# Mutating an antibody against a PTS EIIB domain

The target is a PTS EIIB type-1 domain-containing protein from Actinomycetota.

Target sequence: MAEPGTEAGGDASALADRVLELVGGPGNVERLTHCWARVRLVLHDDAAADDDAVAALPGVIMVVRQGGQLQVALKGGPLAVHAVLAQRLRDAGAPT

Starting antibody Fv, with heavy (HC) and light (LC) chains each numbered sequentially: VH: DVQLQESGPSLVKPSQTLSLTCSVTGDVSDDDGWSWIRKFPGNRLEYMGYVYTPEEKQYNPSLKSRISITRDTSKNQYYLDLNSVTTEDTATYYCANYGLDYWGQGTLVTVSA VL: DIVLTQSPATLSVTPGNSVSLSCRASQSVDSDHHWYQQKSHESPRLLIKYGSILASGIPSRFRGRGRGTRFRLSINSVETEDFGMYFCQQILDDPLTFGGGTKLEIK

Co-folded model of the target and the binder:
């Protein structure tokens, strides 16, 4: 790791990758959307997700389970993280 | 820190297209999106829409057929086009980032014959 | 559209006193609401994100509380620089909407 407290440039990528790992990997994601504040995930197996670990990630404001979705509110807004998540799901052959 | 500044005409005739430019300077992030907001006489604020990429943008449904928001990343400029304006489009127009934590100074556009 | 109703329309206060401004949503927006300040001849300034998080550079005398349909913005010990308009905004659902504003003025 480079420096404590340093976020690498372009690092919606790092956050997206950690979120994917903590929700059980790209194969566990059934649907990805976003609203103004939140990235929203429908998961095949909700139990594979570690909600508390996602909530602890730097850049995450909160995690909410609502409407069959795991919702992640992000300090920088959802746009960049959503875009990376969508790309990772496409790369893995998962639905987006 | 990011600075935004609106530019464009202060007077537009009814039925014409209102075209504004937002110029962004400072620590500009490719990871952000860019919004337009307007404030009518009487202090009513209206969110108009945003652009992030050509494929990722949204407009207020009340403006859907008349509005276009675009970007030129190489110039750090973002554009608002509002077609077929009427006097009811008279407002102060603001550009801002997606999260609305950085705003331009605003530009008053009057729509009058 | 989600309608936000702010009250009172105008609030007069002597500097040094504390105030609370109200915002009510026509349906639950959970914690997906923000507060803005707009002083005369200035652009809006983000004060509170997600109901309770201070935006960058905002003094701690500002505090947001509430979720669901009822929210409040509190200002402890109002300073002369605090007079102006205050708007709530919901960010849950399209289109994003703002409240009609509360004017904070000197008593």
């Amino acid at each position: 790791m480079a420096e404590p407290g340093t976020e690498a440039g372009g690092d919606a990528s790092a956050l997206a990758d950690r979120v994917l790992e903590l929700v059980g990997g790209p194969g566990n994601v059934e649907r990805l959307t976003h609203c103004w504040a939140r990235v929203r995930l429908v998961l095949h197996d909700d139990a594979a997700a570690d909600d508390d670990a996602v909530a602890a990630l730097p850049g995450v404001i909160m995690v909410v389970r609502q409407g069959g979705q795991l919702q992640v509110a992000l300090k920088g807004g959802p746009l960049a993280v959503h875009a990376v998540l969508a790309q990772r799901l496409r790369d893995a052959g998962a639905p987006t | 820190d990011v600075q935004l500044q609106e530019s464009g005409p202060s007077l537009v005739k009814p039925s014409q297209t209102l075209s504004l430019t937002c110029s962004v300077t400072g620590d500009v992030s490719d990871d952000d999106g860019w919004s337009w907001i307007r404030k009518f006489p009487g202090n009513r604020l209206e969110y108009m829409g945003y652009v992030y990429t050509p494929e990722e943008k949204q407009y207020n449904p009340s403006l859907k057929s008349r509005i276009s928001i675009t970007r030129d990343t190489s110039k750090n400029q973002y554009y608002l086009d509002l077609n077929s304006v009427t006097t009811e489009d008279t407002a102060t127009y603001y550009c801002a980032n997606y999260g609305l934590d950085y705003w331009g100074q605003g530009t008053l556009v009057t729509v009058s014959a | 559209d989600i309608v936000l109703t702010q009250s009172p329309a105008t609030l007069s206060v002597t500097p040094g006193n504390s105030v609370s401004l109200s915002c009510r949503a026509s349906q639950s927006v959970d914690s997906d609401h923000h507060w803005y300040q707009q002083k005369s001849h200035e652009s809006p300034r983000l004060l509170i994100k997600y109901g309770s998080i201070l935006a960058s550079g905002i003094p701690s005398r500002f505090r947001g509380r509430g979720r669901g349909t009822r929210f409040r913005l509190s200002i402890n010990s109002v300073e002369t620089e605090d007079f102006g308009m205050y708007f709530c905004q919901q960010i849950l659902d399209d289109p994003l909407t703002f409240g009609g504003g509360t004017k904070l003025e000197i008593k």

All structures and outcomes here are computed; none comes from an experiment.

## Design 1: valine in place of HC Tyr98

HC Tyr98 hydrogen-bonds to the backbone of target Trp36 and rests against target Trp36, Pro78 and Leu79. What happens with valine there?

Prediction: Computed binding goes down sharply, and the starting antibody remains the template. No reliable pose emerges. Valine has neither the ring's reach nor its hydroxyl, and probably cannot span this patch.

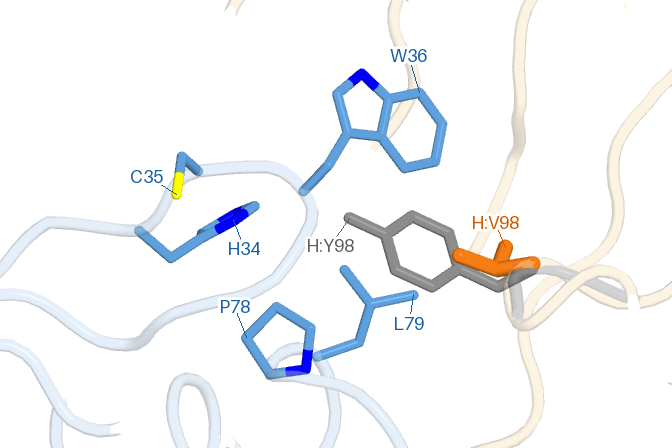
Valine in place of HC Tyr98, overlaid on the template's pose near target Trp36, Pro78 and Leu79, with the old side chain gray, the new one orange and target residues blue. Here and below, any dashes link polar atoms that lie close in one sampled model; only those that persist from model to model count as bonds in the text.

## Design 2: threonine in place of HC Gly99, methionine in place of LC Ile53

HC Gly99 has no consistent target contact, and LC Ile53 only grazes target Ile61. How does the pair of mutations fare?

Prediction: It ranks higher and becomes the template. HC Thr99 meets target Gly76, and LC Met53 settles against target Ile61. Either may fill spare room, apparently outweighing the loss of LC Asp30's salt bridge to target Arg38 and LC Ile91's contact with target Ala37.

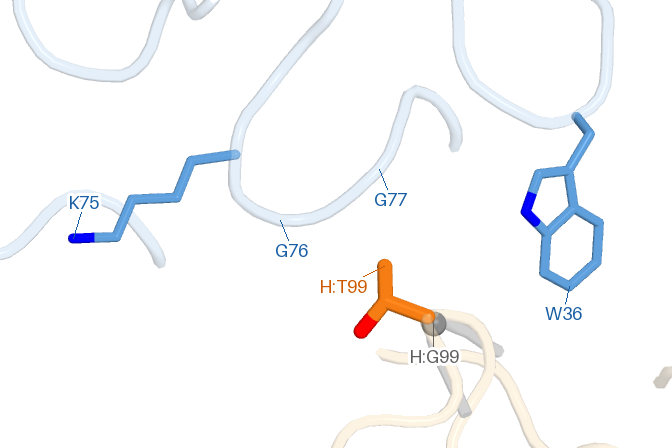
Threonine in place of HC Gly99, near target Trp36, Gly76 and Gly77.

## Design 3: valine in place of LC Leu96

LC Leu96 lies against target Trp36. What does a shorter hydrophobic side chain do?

Prediction: The design is predicted to bind more tightly and is the new template. LC Val96 still touches target Trp36, whose backbone gains a hydrogen bond from LC Asp94. LC Tyr50 trades target Ala37 for Ala73. The smaller residue may let the loop sit more snugly around the tryptophan.

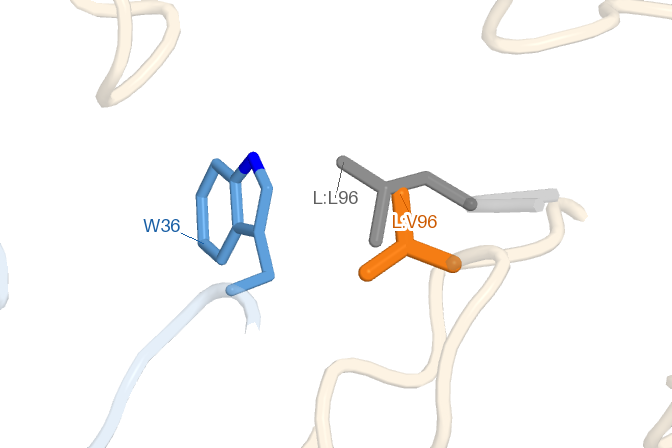
Valine in place of LC Leu96, beside target Trp36.

## Design 4: arginine in place of HC Asp31, aspartate in place of HC Thr99

HC Asp31 touches target Ala80, while HC Thr99 only brushes target Trp36, Gly76 and Gly77 in this template. What follows from changing both charges?

Prediction: The design is far inferior by the score. HC Arg31 reaches target Gly9 and the Ala8 backbone, and HC Asp99 makes little contact. Despite some gains elsewhere, LC Tyr50 leaves target Met62 and Ala73, and the LC Asp94 hydrogen bond disappears. Either mutation could be shifting the fit.

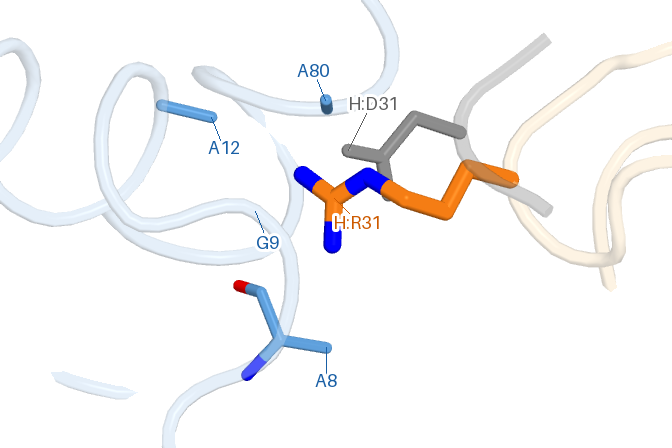
Arginine in place of HC Asp31, with target Ala8, Gly9 and Ala80.

## Design 5: tyrosine in place of LC Leu92

LC Leu92 hydrogen-bonds through its backbone to target Arg40. How does an aromatic side chain compare?

Prediction: It ranks lower. LC Tyr92 keeps that bond and adds packing and a hydrogen bond with target Gln66, but LC Asp94 loses its bond to target Trp36. The new contacts evidently do not pay for accommodating the ring.

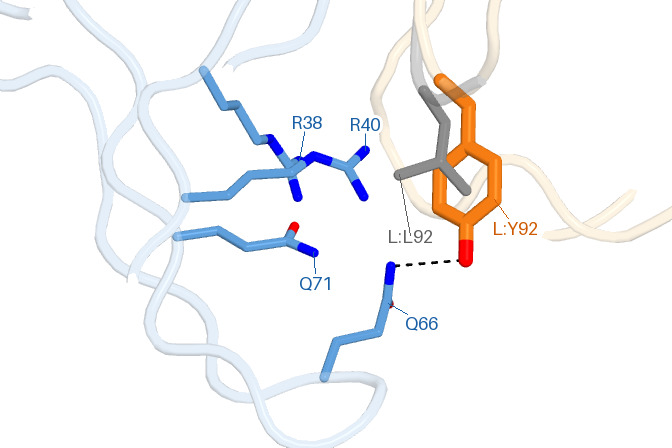
Tyrosine in place of LC Leu92, near target Arg38, Arg40 and Gln66.

## Design 6: aspartate in place of both HC Tyr50 and HC Leu100

HC Tyr50 contacts target Leu79, and HC Leu100 contacts target Trp36. What is the effect of two carboxylates here?

Prediction: Much weaker binding is expected, with no dependable pose. Burying charge against hydrophobic side chains is probably costly, though the two mutations cannot be judged separately.

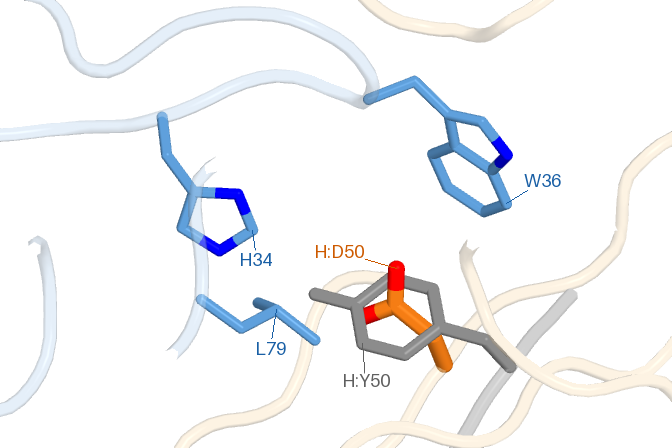
Aspartate in place of HC Tyr50, with target His34, Trp36 and Leu79.

## Design 7: tyrosine in place of LC Leu92, serine in place of LC Asp94

LC Leu92 has its backbone bond to target Arg40; LC Asp94 touches target Cys35 and bonds to the target Trp36 backbone. Where does this combination rank?

Prediction: It ranks far lower than the template. LC Tyr92 behaves as in design 5, but LC Ser94 has no lasting contact, and HC Tyr47 comes away from target Trp36. The drop exceeds that for tyrosine alone, suggesting that aspartate helps seat the tryptophan's loop.

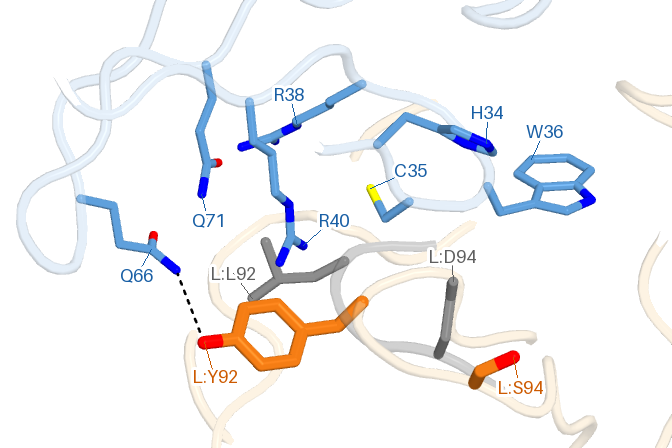
Tyrosine in place of LC Leu92 and serine in place of LC Asp94, near target Cys35, Trp36, Arg40 and Gln66.

## Design 8: phenylalanine in place of HC Leu100

HC Leu100 sits against target Trp36. How does a ring do beside that tryptophan?

Prediction: Computed binding goes down steeply. HC Phe100 makes no stable target contact. HC Tyr50 gains target Trp36, but LC Tyr50 slips from target Met62 and Ala73 toward Ala37, and the LC Asp94 bond is lost. The ring is probably the wrong size or shape for this space.

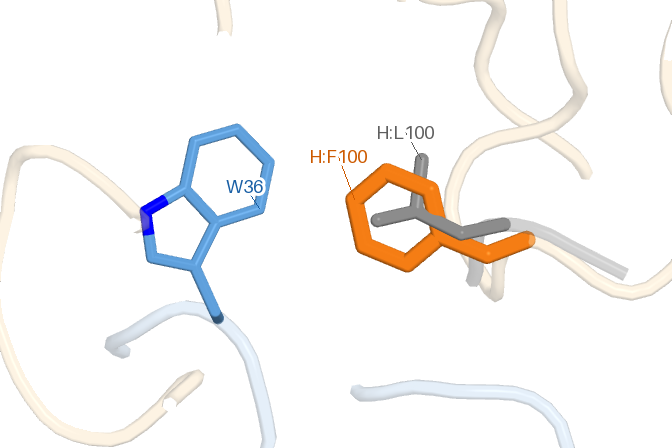
Phenylalanine in place of HC Leu100, with target Trp36.

## Design 9: phenylalanine in place of HC Tyr52

HC Tyr52 rests on target Leu79. Does removing its hydroxyl matter?

Prediction: The rank is essentially unchanged, so the template keeps tyrosine. HC Phe52 touches target Leu79 and Ala80, suggesting that the ring does the work on this nonpolar helix surface.

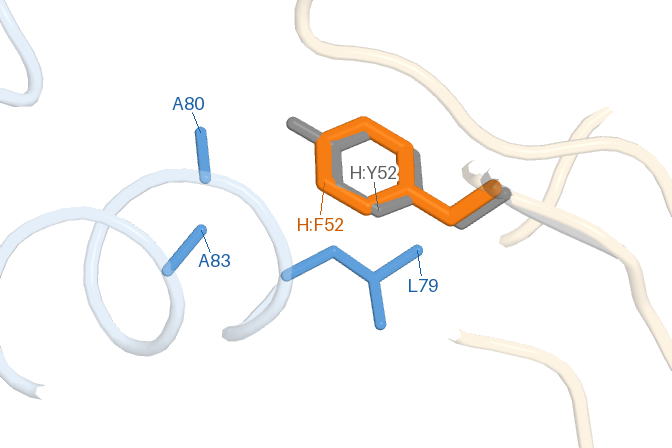
Phenylalanine in place of HC Tyr52, near target Leu79, Ala80 and Ala83.

## Design 10: tryptophan in place of HC Tyr52, lysine in place of LC Leu92

The old residues contact target Leu79 and, through the LC backbone, target Arg40. What do these larger side chains bring?

Prediction: The design is predicted to bind much more weakly. HC Trp52 covers target Leu79, Ala80 and Ala83, while LC Lys92 exchanges the Arg40 bond for one to target Gln66. A positive charge near target Arg38 and Arg40 may be unfavorable, but the tryptophan could also be responsible.

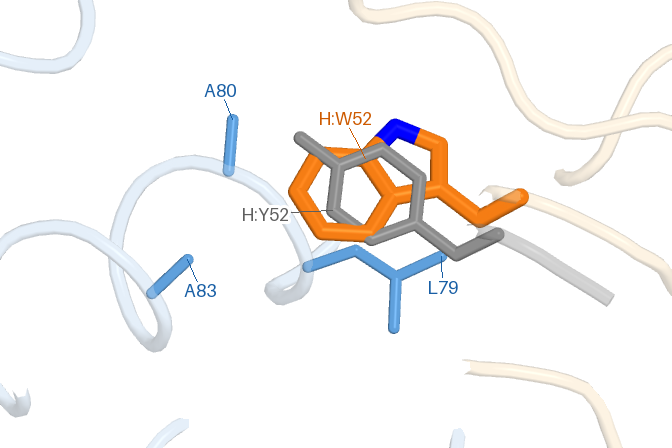
Tryptophan in place of HC Tyr52, near target Leu79, Ala80 and Ala83.

## Design 11: valine in place of LC Ile91

LC Ile91 nestles against target Trp36 and Ala37. What does trimming a methyl group change?

Prediction: Computed binding holds level, and the mutation is not kept. LC Val91 preserves both contacts, so either branched residue seems to fit. Gains elsewhere, including an HC Tyr47 hydrogen bond to target Trp36, bring no clear benefit.

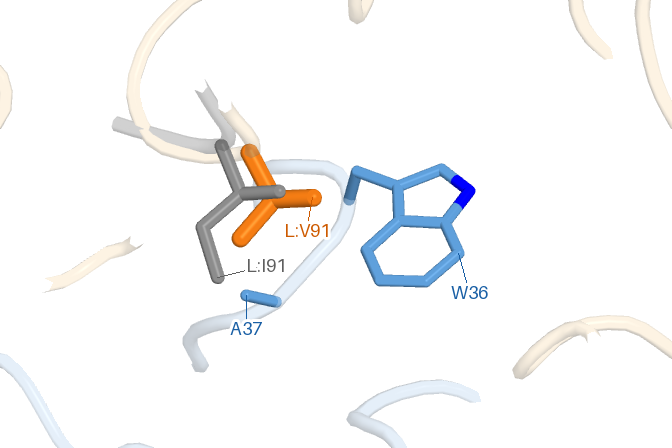
Valine in place of LC Ile91, beside target Trp36 and Ala37.

## Design 12: tyrosine in place of LC Leu92, leucine in place of LC Val96

LC Leu92 bonds to target Arg40, and LC Val96 touches target Trp36. How does tyrosine fare alongside the original leucine?

Prediction: This pairing ranks far lower. LC Tyr92 bonds to target Gln66 instead of Arg40. LC Leu96 still touches target Trp36, but the LC Asp94 bond is absent. The larger drop than in design 5 supports valine as the better fit.

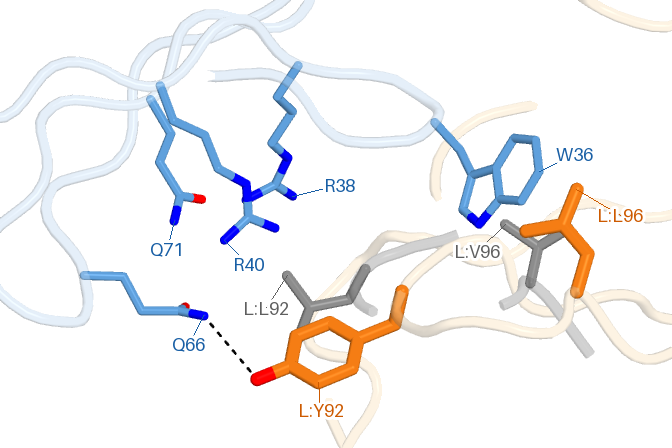
Tyrosine in place of LC Leu92 and leucine in place of LC Val96, near target Trp36, Arg40 and Gln66.

## Design 13: asparagine in place of HC Asp31, methionine in place of LC Tyr50

HC Asp31 touches target Ala80, and LC Tyr50 spans target Ile61, Met62 and Ala73. What results from replacing both?

Prediction: The design is inferior by the score. HC Asn31 keeps its contact, whereas LC Met50 touches only target Ala37, and the LC Asp94 bond goes. The uncovered hydrophobic patch is a plausible cause, although asparagine may contribute.

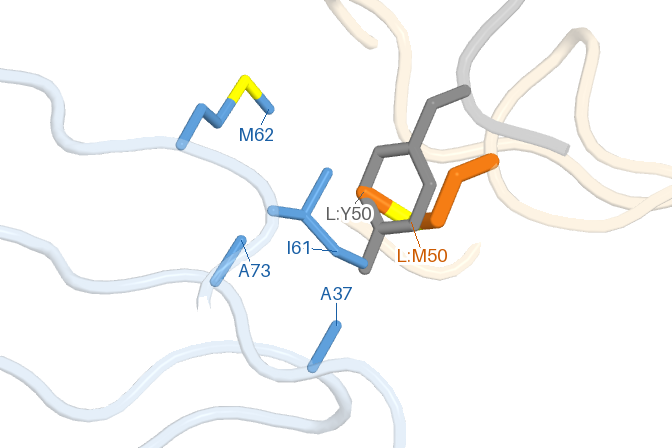
Methionine in place of LC Tyr50, with target Ala37, Ile61, Met62 and Ala73.

## Design 14: aspartate in place of HC Glu56, alanine in place of LC Gly51

HC Glu56 hydrogen-bonds to target His34; LC Gly51 has no regular target contact. How do these conservative mutations perform?

Prediction: Computed binding goes up, and both enter the template. HC Asp56 keeps the bond and also packs against target His34, while LC Ala51 stays off the target. HC Tyr47 gains a hydrogen bond to target Trp36, and the LC Asp30 salt bridge returns. The shorter acid may fit more closely, or alanine may steady its loop.

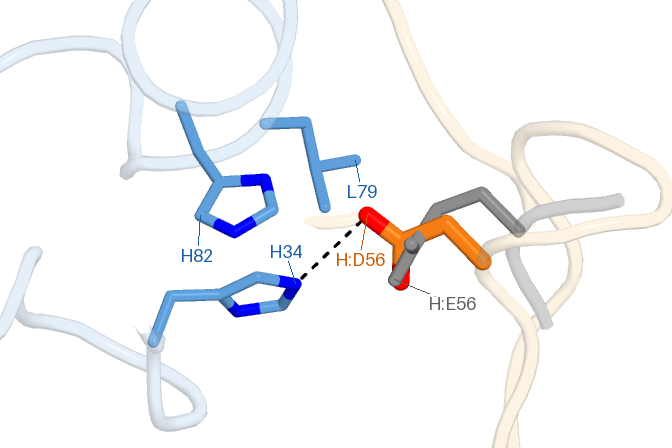
Aspartate in place of HC Glu56, near target His34, Leu79 and His82.

## Design 15: methionine in place of LC Tyr50

LC Tyr50 still covers target Ile61, Met62 and Ala73. What does methionine do on its own?

Prediction: Weaker binding is expected. LC Met50 merely skims the patch. HC Tyr47 and LC Asp94 lose their bonds to target Trp36, and LC Ile91 leaves target Ala37. The flat ring probably braces the interface better than a flexible chain.

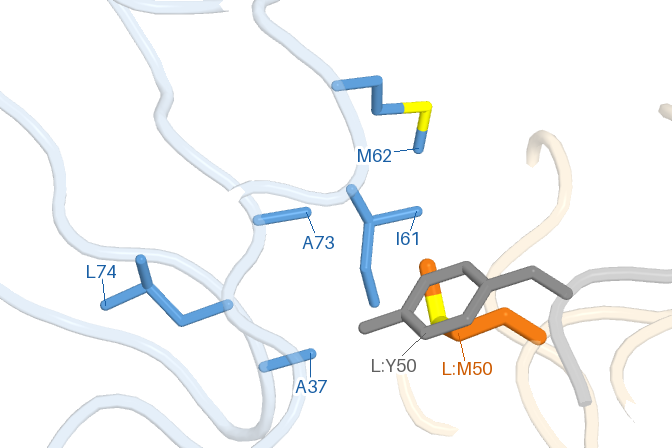
Methionine in place of LC Tyr50, near target Ile61, Met62 and Ala73.

## Design 16: asparagine in place of HC Asp31, arginine in place of HC Gly33

HC Asp31 contacts target Ala80, and HC Gly33 lightly touches target Leu79. How does the loop respond?

Prediction: The design ranks far lower and yields no trustworthy pose. Asparagine keeps its contact in design 13, so crowding by arginine is the likelier explanation, though it is not tested alone.

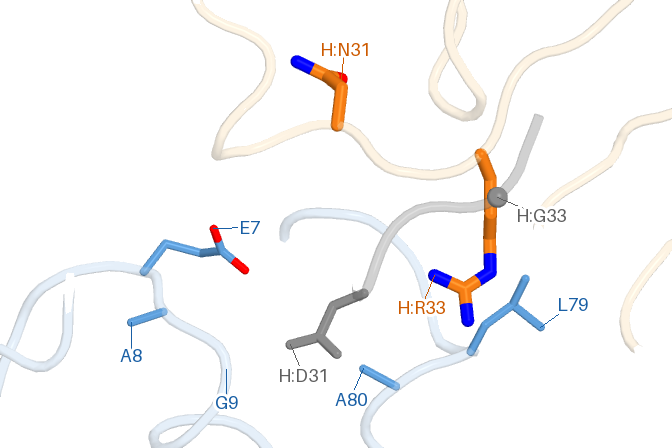
Asparagine in place of HC Asp31 and arginine in place of HC Gly33, near target Gly9, Leu79 and Ala80.

## Design 17: glutamate in place of HC Asp31

HC Asp31 lies against target Ala80. Does a longer acid make a difference?

Prediction: The two are comparable by the score, and aspartate stays. HC Glu31 makes the same contact, so this position seems to tolerate the extra length.

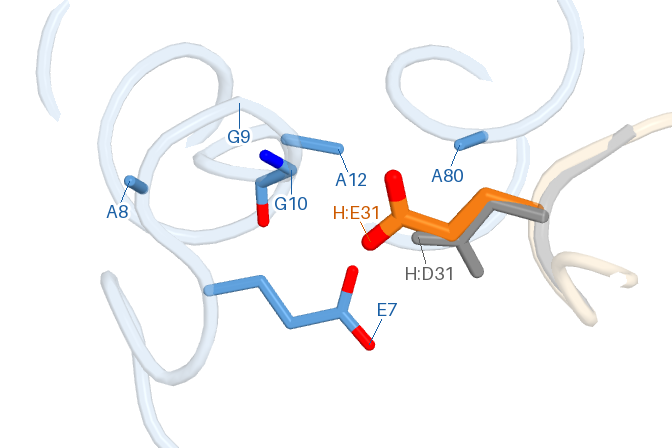
Glutamate in place of HC Asp31, near target Ala8, Gly9 and Ala80.

## Design 18: tyrosine in place of LC Leu92

In the current template, LC Leu92 only grazes target Cys35, Arg38 and Arg40. How does tyrosine fare in this setting?

Prediction: Computed binding goes down. LC Tyr92 again packs and hydrogen-bonds with target Gln66, but LC Asp30 loses its salt bridge to target Arg38. As in design 5, the ring seems to disturb neighboring contacts.

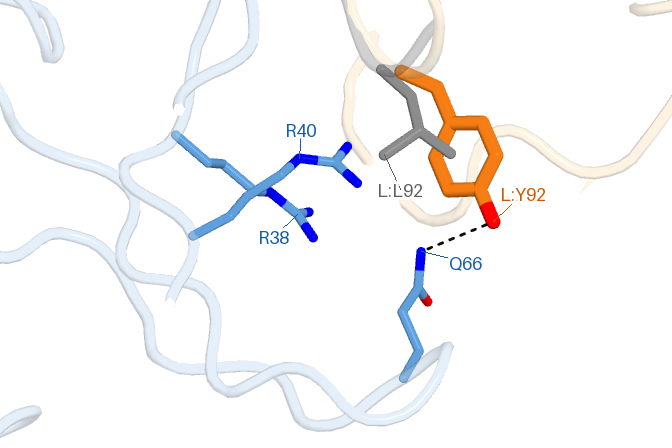
Tyrosine in place of LC Leu92, with target Arg38, Arg40 and Gln66.

## The best design

Design 14 ranks highest, far above the starting antibody, with a confidently predicted interface. It carries HC Asp56 and Thr99, and LC Ala51, Met53 and Val96.

Its sequence: VH: DVQLQESGPSLVKPSQTLSLTCSVTGDVSDDDGWSWIRKFPGNRLEYMGYVYTPEDKQYNPSLKSRISITRDTSKNQYYLDLNSVTTEDTATYYCANYTLDYWGQGTLVTVSA VL: DIVLTQSPATLSVTPGNSVSLSCRASQSVDSDHHWYQQKSHESPRLLIKYASMLASGIPSRFRGRGRGTRFRLSINSVETEDFGMYFCQQILDDPVTFGGGTKLEIK

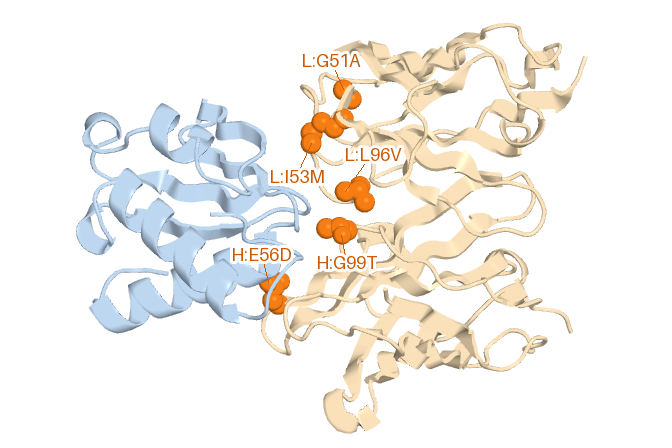
The whole final complex, with the target pale blue, the binder pale orange and side chains that differ from the start as orange spheres.

## What this target wants

The predictions favor a close fit around target Trp36. HC Tyr98, HC Tyr47 and LC Asp94 supply hydrogen bonds, while modest aliphatic side chains line the site: leucine at HC 100, valine at LC 96, and isoleucine or valine at LC 91.

On the flanks, they favor rings: HC Tyr50 and tyrosine or phenylalanine at HC 52 against target Leu79, and LC Tyr50 over target Ile61, Met62 and Ala73. Acids complete the best model, with HC Asp56 at target His34 and LC Asp30 and Asp32 at target Arg38. The LC Asp30 bridge also appears in lower-ranking designs, so it is a poor guide alone.

The predictions disfavor valine at HC 98, methionine at LC 50, serine at LC 94, and rings at HC 100 or LC 92. Paired mutations also caution against charge on the hydrophobic contacts and bulk at HC 33. Extra contacts, such as those with target Gln66, do not by themselves improve computed binding.